# Fitting a minibinder to a spore coat protein

A lone tryptophan sits in a loop beside an otherwise helical binding site on the target, a spore coat protein from Bacillota. The binder is a 90-residue miniprotein.

Target sequence: MPTSNKINDQILTGVMLNEHKFVASMLTNSILEAADERLRRDYQNMLNACLGHQKQIFDFMAQKGWYQPTTASQQEISQAQRMLSQMQLQTP

Starting binder: MAFEFDFGRYDLDGDDRSALLRLMAALAYRDLQLFEEFAKNSDDPELLRSFRDHIQTMYRDYRANGPDDDDDDPDVRRVERAVERVLREA

The predicted pose of the binder on its target:
């Protein structure tokens, strides 16, 4: 039986990050459409909070090395070039 | 485990502050669910402390901008109880 005691910490953190990104997009759209000044301010306050929460999650991922851009090595670049020359990419 | 949650169900198109409160309660509850799963499976104390601090910040912000006393929404009440439990057990 699969259990949550083997859940990858990186995966759970990534889900949390993605959920904050999605909600921030909803709030941004709602701010742009709000006619009620009090409601608009509430949306803006919640957006600011959501962005702060997302930054906490992002900083933790960076501290753990879970969100690092990778620099392609010369070997990796050469391998990709060979694969592309031998493969037809899905293009129209 | 379900990694997907439909936040789109919390439509903010109306001038309805209650919809905003329900959305934020849902986001807070998701954070608590994910934290609780993480706490059960992780043996990293620094990580657990960082996420506990995140929950405190989220709860502070939720209370500052969250439901009025008259809000009987079950999701909001569930979040409030869950946050109080997590913070007291920390």
């Amino acid at each position: 039986m699969p259990t949550s005691n083997k859940i990858n910490d990186q995966i759970l953190t990534g889900v949390m990050l993605n959920e904050h990104k999605f909600v921030a997009s909803m709030l941004t759209n709602s701010i742009l459409e709000a006619a009620d000044e009090r409601l608009r301010r509430d949306y803006q306050n919640m957006l600011n909070a959501c962005l702060g929460h997302q930054k906490q999650i992002f900083d933790f991922m960076a501290q753990k090395g879970w969100y690092q851009p990778t620099t392609a090595s010369q070997q990796e670049i050469s391998q990709a070039q060979r694969m592309l020359s031998q493969m037809q990419l899905q293009t129209p | 485990m379900a990694f997907e949650f439909d936040f789109g169900r919390y439509d903010l198109d109306g001038d309805d502050r209650s919809a905003l409160l329900r959305l934020m309660a849902a986001l807070a509850y998701r954070d608590l669910q994910l934290f609780e799963e993480f706490a059960k499976n992780s043996d990293d104390p620094e990580l657990l402390r960082s996420f506990r601090d995140h929950i405190q910040t989220m709860y502070r912000d939720y209370r500052a901008n969250g439901p009025d006393d008259d809000d009987d929404d079950p999701d909001v009440r569930r979040v409030e109880r869950a946050v109080e439990r997590v913070l007291r057990e920390a």

Structures and effects on binding are all computed from a model of the interface, and none is measured. Every swap is made in the binder, and each variant is compared with the reference, the best design so far.

## 1. Positions 47 and 57

Does swapping L to M at position 47 and T to D at position 57 enhance binding?

Result: No, predicted binding is about the same, and the reference stays. Like the leucine, M47 rests on target F60, and it also reaches W66. Either residue at 57 only grazes target H53 and Q56, while binder D61 leaves target A49. The extra reach brings no net gain.

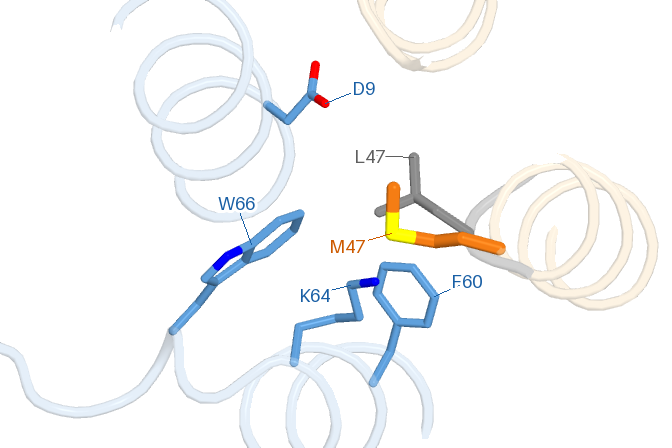
L to M at position 47 near target F60 and W66, with the old binder overlaid on the new pose (old side chain gray, new orange, target blue). Only one of the repeated predictions is pictured each time, with dashes for its possible hydrogen bonds; some don't hold up in repeat predictions, and the text doesn't count them.

## 2. Positions 20, 42 and 44

If we introduce L to Y at position 20, S to A at position 42 and D to E at position 44, should the binder improve?

Result: No, expect a steep decline; the reference stays. Binder L20 lies against target D42, Y43 and M46, binder S42 hydrogen-bonds to target D9, and binder D44 forms a salt bridge with target K64. The variant cannot be placed reliably. Tyrosine may crowd the site and alanine lacks serine's hydroxyl, but no one swap can be blamed.

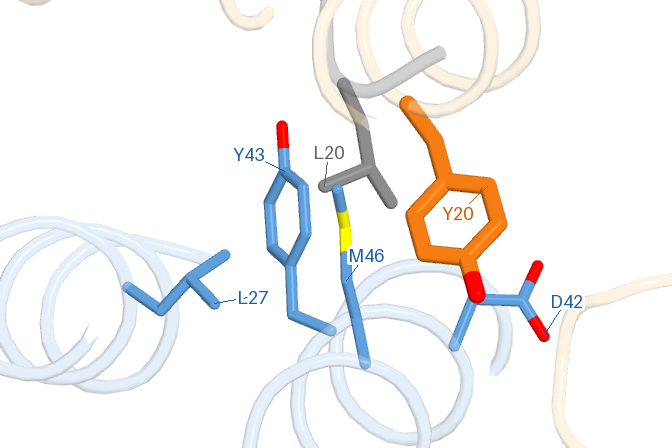
L to Y at position 20, with target L27, D42, Y43 and M46.

## 3. Position 14

Does G to Y at position 14 damage binding?

Result: It does; predicted binding suffers badly, and the reference stays. Binder G14 sits in a loop, just brushing target L39 and Y43, and the variant has no dependable pose. The loop may need glycine's backbone freedom, or may lack room for a ring.

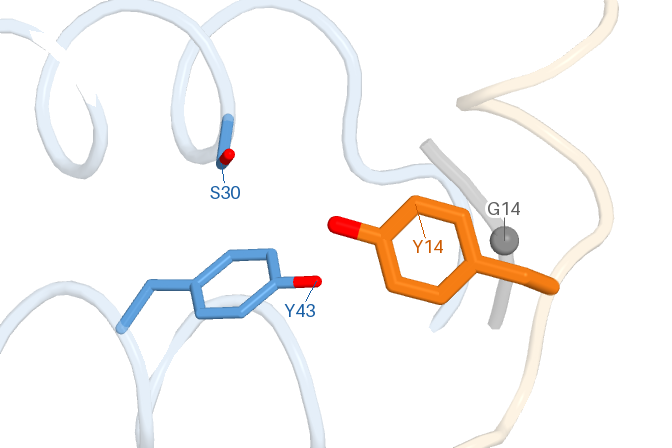
G to Y at position 14 near target S30 and Y43, with the variant overlaid on the earlier pose.

## 4. Positions 11, 50 and 54

Is binding enhanced by D to A at position 11, S to T at position 50 and H to L at position 54?

Result: Yes, it is predicted to be enhanced, and this variant becomes the reference. In helix 3, L54 gives up histidine's hydrogen bond to target Q56 and nestles against H53, Q56 and I57. T50 keeps serine's contact with target F60, and A11 newly grazes target M26. More nonpolar surface plausibly suits these patches, though the swaps share the credit.

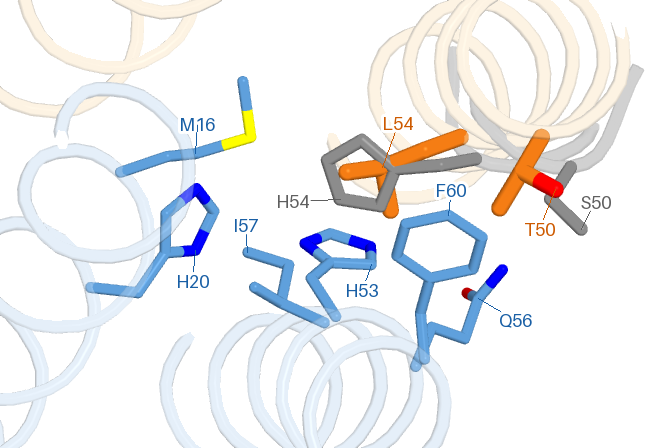
H to L at position 54 and S to T at position 50, with target H53, Q56, I57 and F60.

## 5. Positions 15 and 27

Does swapping D to F at position 15 and L to Q at position 27 strengthen binding?

Result: No, computed binding hardly changes, so the reference stays. F15 settles on target S30, where the aspartate only skimmed the region around A35. Q27 keeps leucine's contacts with target H20 and V23 and adds a hydrogen bond to H20, but loses E19. The gains and losses may cancel.

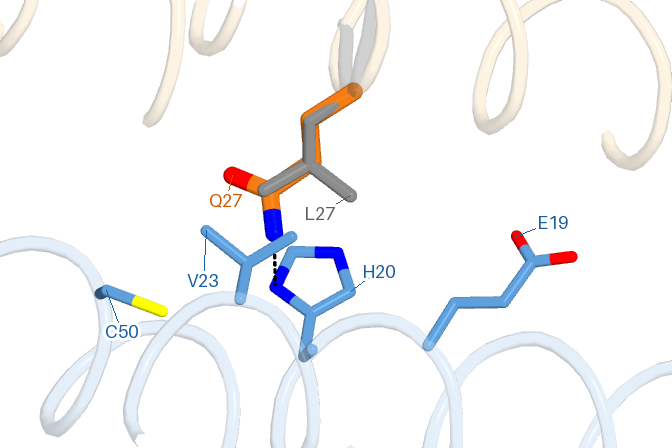
L to Q at position 27, with target E19, H20 and V23.

## 6. Positions 7, 31 and 34

With F to M at position 7, D to R at position 31 and L to V at position 34, should we expect a better binder?

Result: No, expect a decline; the reference stays. Position 7 loses target E19 and F22, keeping V23 and gaining M26. The shorter V34 holds target M16 but not V15. R31 removes a negative charge near target E19 and still hydrogen-bonds to H20. Binder L23 and L27 also shed contacts, so thinner packing may outweigh any relief from repulsion.

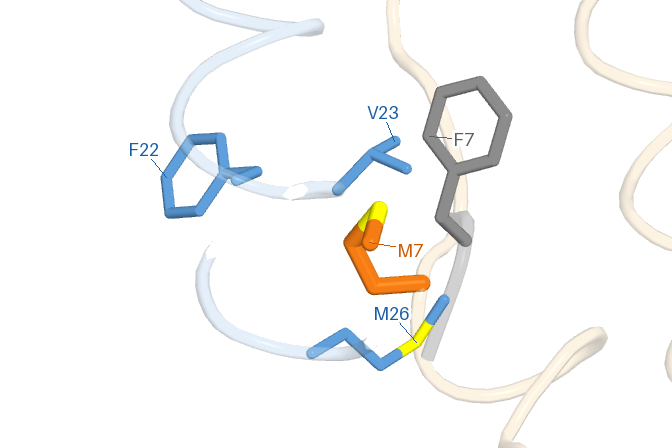
F to M at position 7 near target F22, V23 and M26, with the old binder overlaid on the new pose.

## 7. Positions 12, 58 and 65

Is binding harmed by L to R at position 12, M to T at position 58 and N to E at position 65?

Result: It isn't; modelled binding is stable, and the reference stays. R12 loses leucine's contact with target S30, while T58 and E65 keep their predecessors' partners, target H53 and N45. Binder D31 also lets go of target H20. These positions seem tolerant of polar side chains.

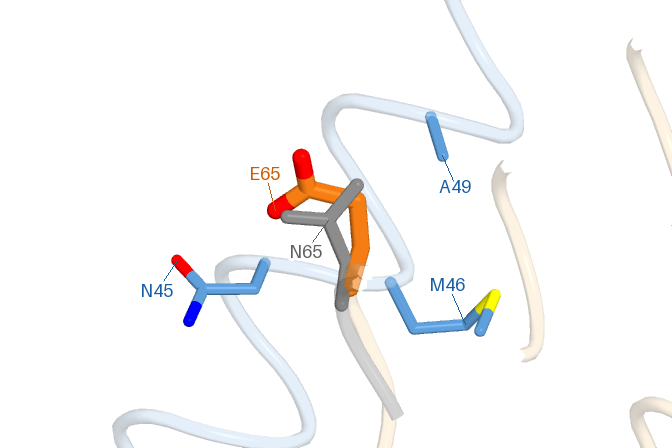
N to E at position 65, with target N45, M46 and A49.

## 8. Positions 13 and 20

Is binding enhanced by D to V at position 13 and L to N at position 20?

Result: No, it is essentially unaltered in the prediction, and the reference stays. Position 13 remains marginal. N20 loses leucine's contacts with target D42 and M46, but touches L27 and hydrogen-bonds to S30 and Y43. The binder backbone at 16 and 17 also bonds to target Y43, so polar contacts may compensate for lost packing.

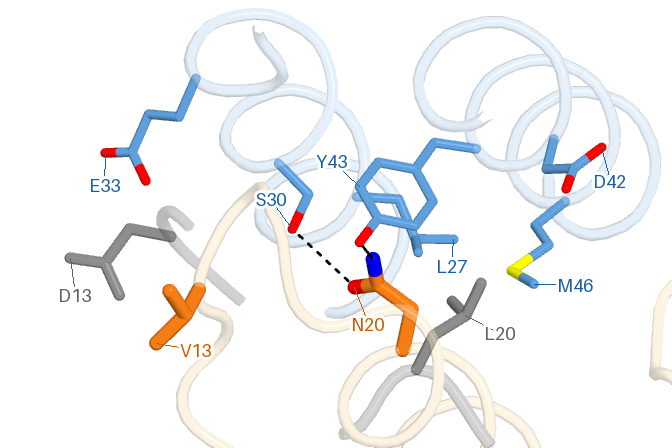
L to N at position 20 and D to V at position 13, with target L27, S30, D42, Y43 and M46.

## 9. Position 38

Does F to M at position 38 enhance binding?

Result: Yes, predicted binding improves, and this variant becomes the reference. In helix 2, the phenylalanine lies against target D9, L12 and T13; methionine keeps only L12 and T13. Binder E37 now also meets target L12, and binder D15 hydrogen-bonds to the backbone of target A35. A flexible chain may let the helix seat better than a rigid ring does.

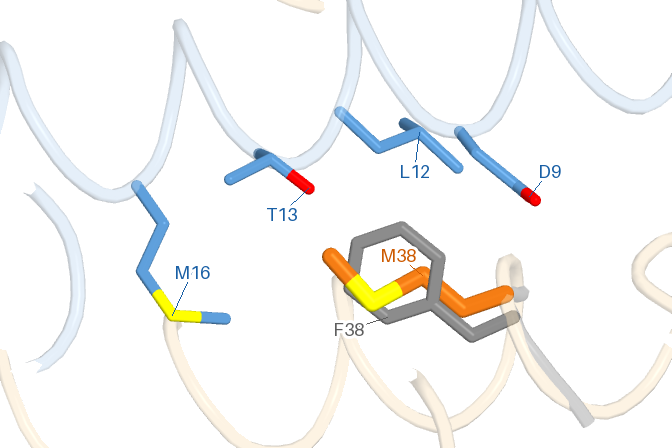
F to M at position 38, with target D9, L12, T13 and M16.

## 10. Positions 38, 54 and 65

If we introduce M to L at position 38, L to H at position 54 and N to Q at position 65, should the binder improve?

Result: No, expect a decline; the reference stays. L38 trades target T13 for D9, H54 regains its hydrogen bond to target Q56, and Q65 keeps target N45 and M46. Binder D15 loses target D36 and L39. The result fits a preference for M38 and L54 without isolating either.

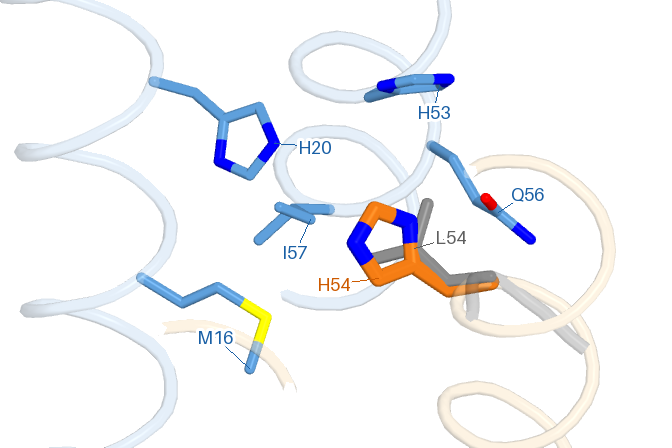
L to H at position 54, with target H53, Q56 and I57.

## 11. Position 46

Does E to D at position 46 damage binding?

Result: It doesn't; predicted binding holds, and the reference stays. Binder E46 rests on target F60, hydrogen-bonds to Q63 and forms a salt bridge with K64. The shorter aspartate only brushes F60 and K64, suggesting that those interactions contribute little.

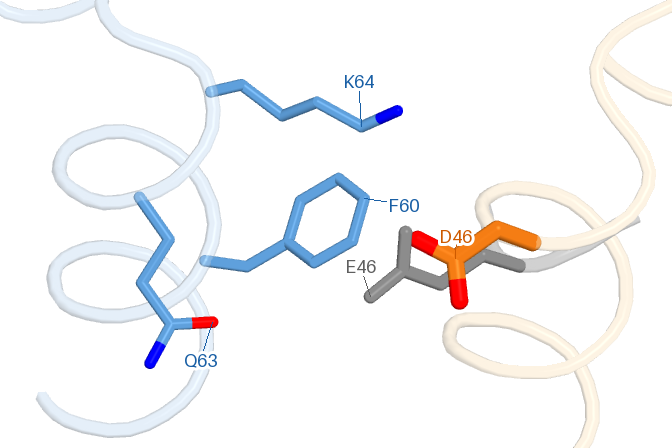
E to D at position 46, with target F60, Q63 and K64.

## 12. Positions 24 and 62

Is binding enhanced by M to K at position 24 and Y to F at position 62?

Result: Yes, the prediction improves, and this variant becomes the reference. K24 keeps methionine's contact with target M46, presumably through its hydrocarbon stem, but loses target L27. F62 drops tyrosine's faint contact with M46, which binder L23 now reaches. The contacts do not clearly explain the gain, and neither swap is tested alone.

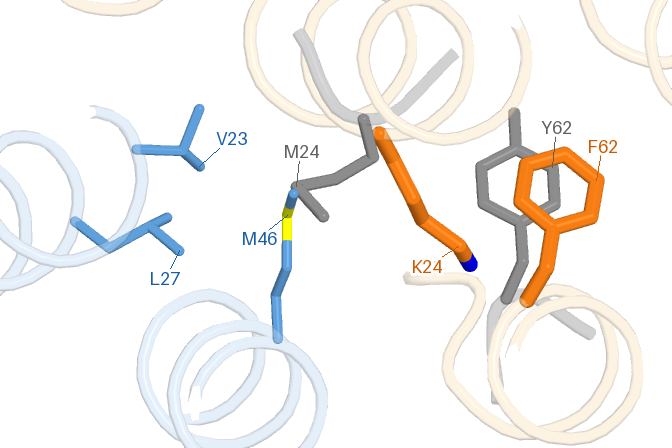
M to K at position 24 and Y to F at position 62, with target V23, L27 and M46.

## 13. Positions 5, 46 and 54

Does swapping F to G at position 5, E to R at position 46 and L to I at position 54 strengthen binding?

Result: No, it reduces predicted binding, and the reference stays. G5 loses a glancing contact with target E19, and R46 gives up the bonds to target Q63 and K64. I54 keeps target Q56 and I57 but loses H53, on which binder D61 also stops packing. Poorer coverage of H53 may matter, as may the reversed charge or a looser loop.

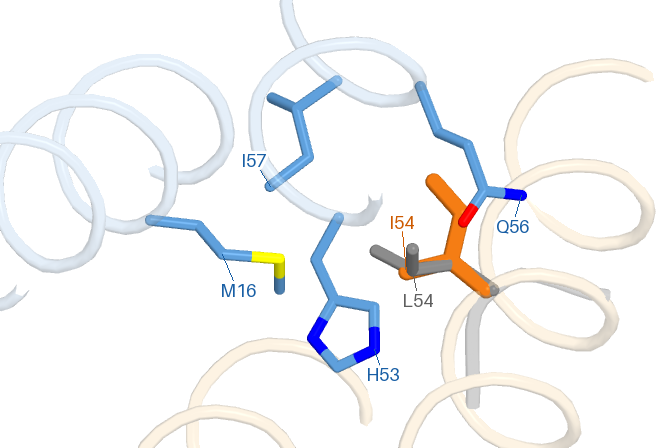
L to I at position 54, with target H53, Q56 and I57.

## 14. Position 46

On the current reference, should E to D at position 46 improve the binder?

Result: No, expect no meaningful change; the reference stays. D46 only skims target F60, and the bonds to Q63 and K64 again appear dispensable.

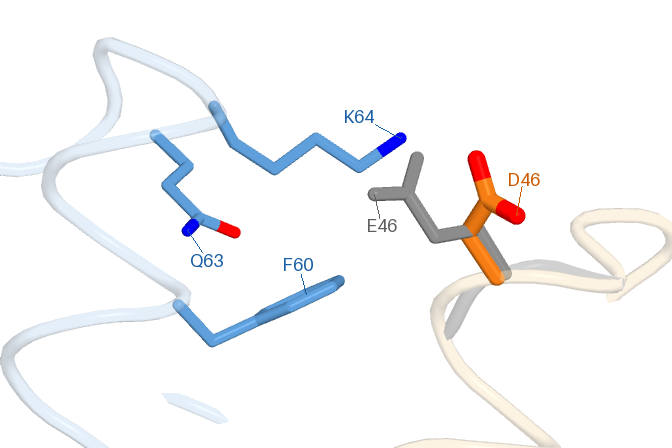
E to D at position 46, with target F60, Q63 and K64.

## 15. Positions 46 and 66

Is binding harmed by E to D at position 46 together with G to L at position 66?

Result: It isn't; computed binding is steady, and the reference stays. D46 again withdraws to the fringe of target F60 and K64. Binder position 66 has no lasting target contact as either residue, so leucine probably finds nothing to grip.

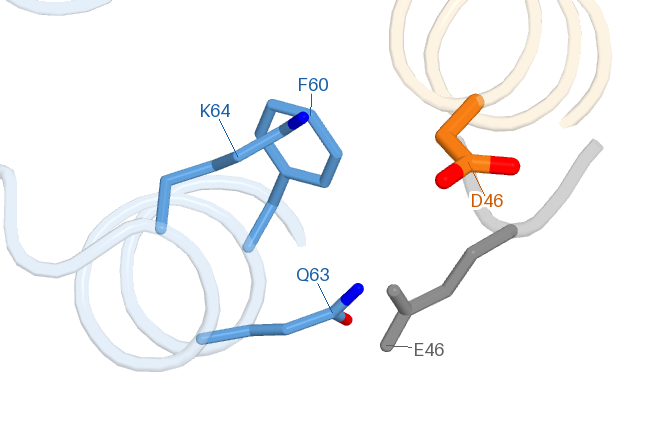
E to D at position 46, with target F60, Q63 and K64.

## 16. Positions 35, 46 and 58

Is binding enhanced by F to Y at position 35, E to D at position 46 and M to V at position 58?

Result: No, predicted binding is essentially unaltered, and the reference stays. Either ring at 35 only grazes target M16, D46 loses the bonds to target Q63 and K64, and V58 still meets target H53. Position 58 seems to accept varied shapes.

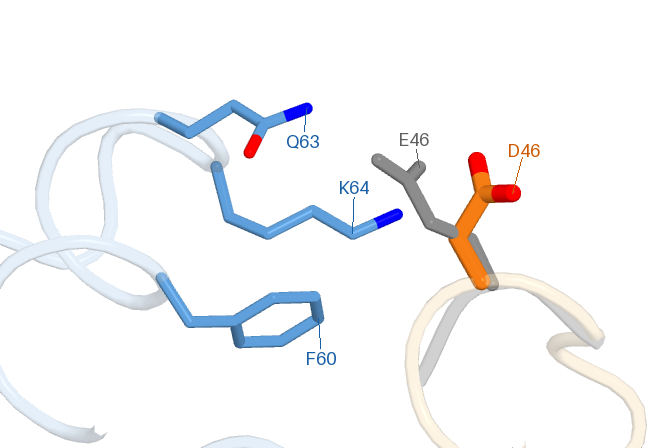
E to D at position 46, with target F60, Q63 and K64.

## What the target wants

The best design is variant 12, which carries A11, K24, M38, T50, L54 and F62. It is predicted to bind far better than the start, with a confidently modelled interface.

Final binder: MAFEFDFGRYALDGDDRSALLRLKAALAYRDLQLFEEMAKNSDDPELLRTFRDLIQTMYRDFRANGPDDDDDDPDVRRVERAVERVLREA

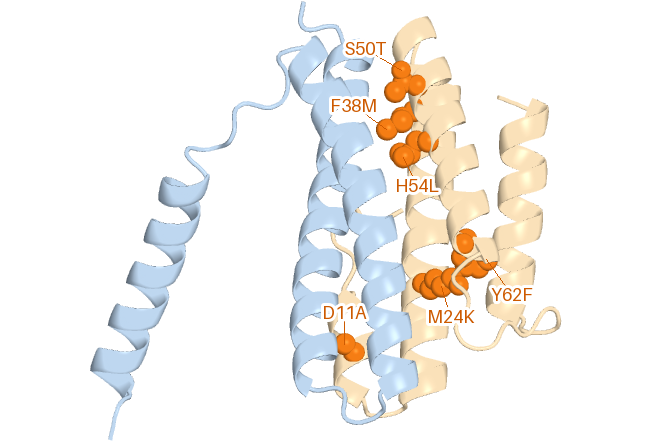
The final complex, with the target pale blue, the binder pale orange and side chains that differ from the start as orange spheres.

The predictions favor close nonpolar packing along the target's helices. The clearest preference is flexible methionine at binder position 38, against target L12 and T13. Evidence from combined swaps supports leucine at 54 against target H53, Q56 and I57, phenylalanine at 7 against F22 and V23, and leucine at 34 against V15 and M16.

Binder L47, T50 and F51 cover target F60, and binder L23 and K24 meet target M46. Salt bridges join binder R30 to target E19 and binder D44 to target K64, though neither is tested alone. Polar side chains appear acceptable at binder positions 20, 27, 58 and 65, and either acid serves at 46.

The predictions argue against replacing the binder's loop glycine at 14 with tyrosine. More tentatively, they disfavor a bulky ring at 20, smaller side chains at 7 and 34, and trading leucine's fit at 54 for a hydrogen bond.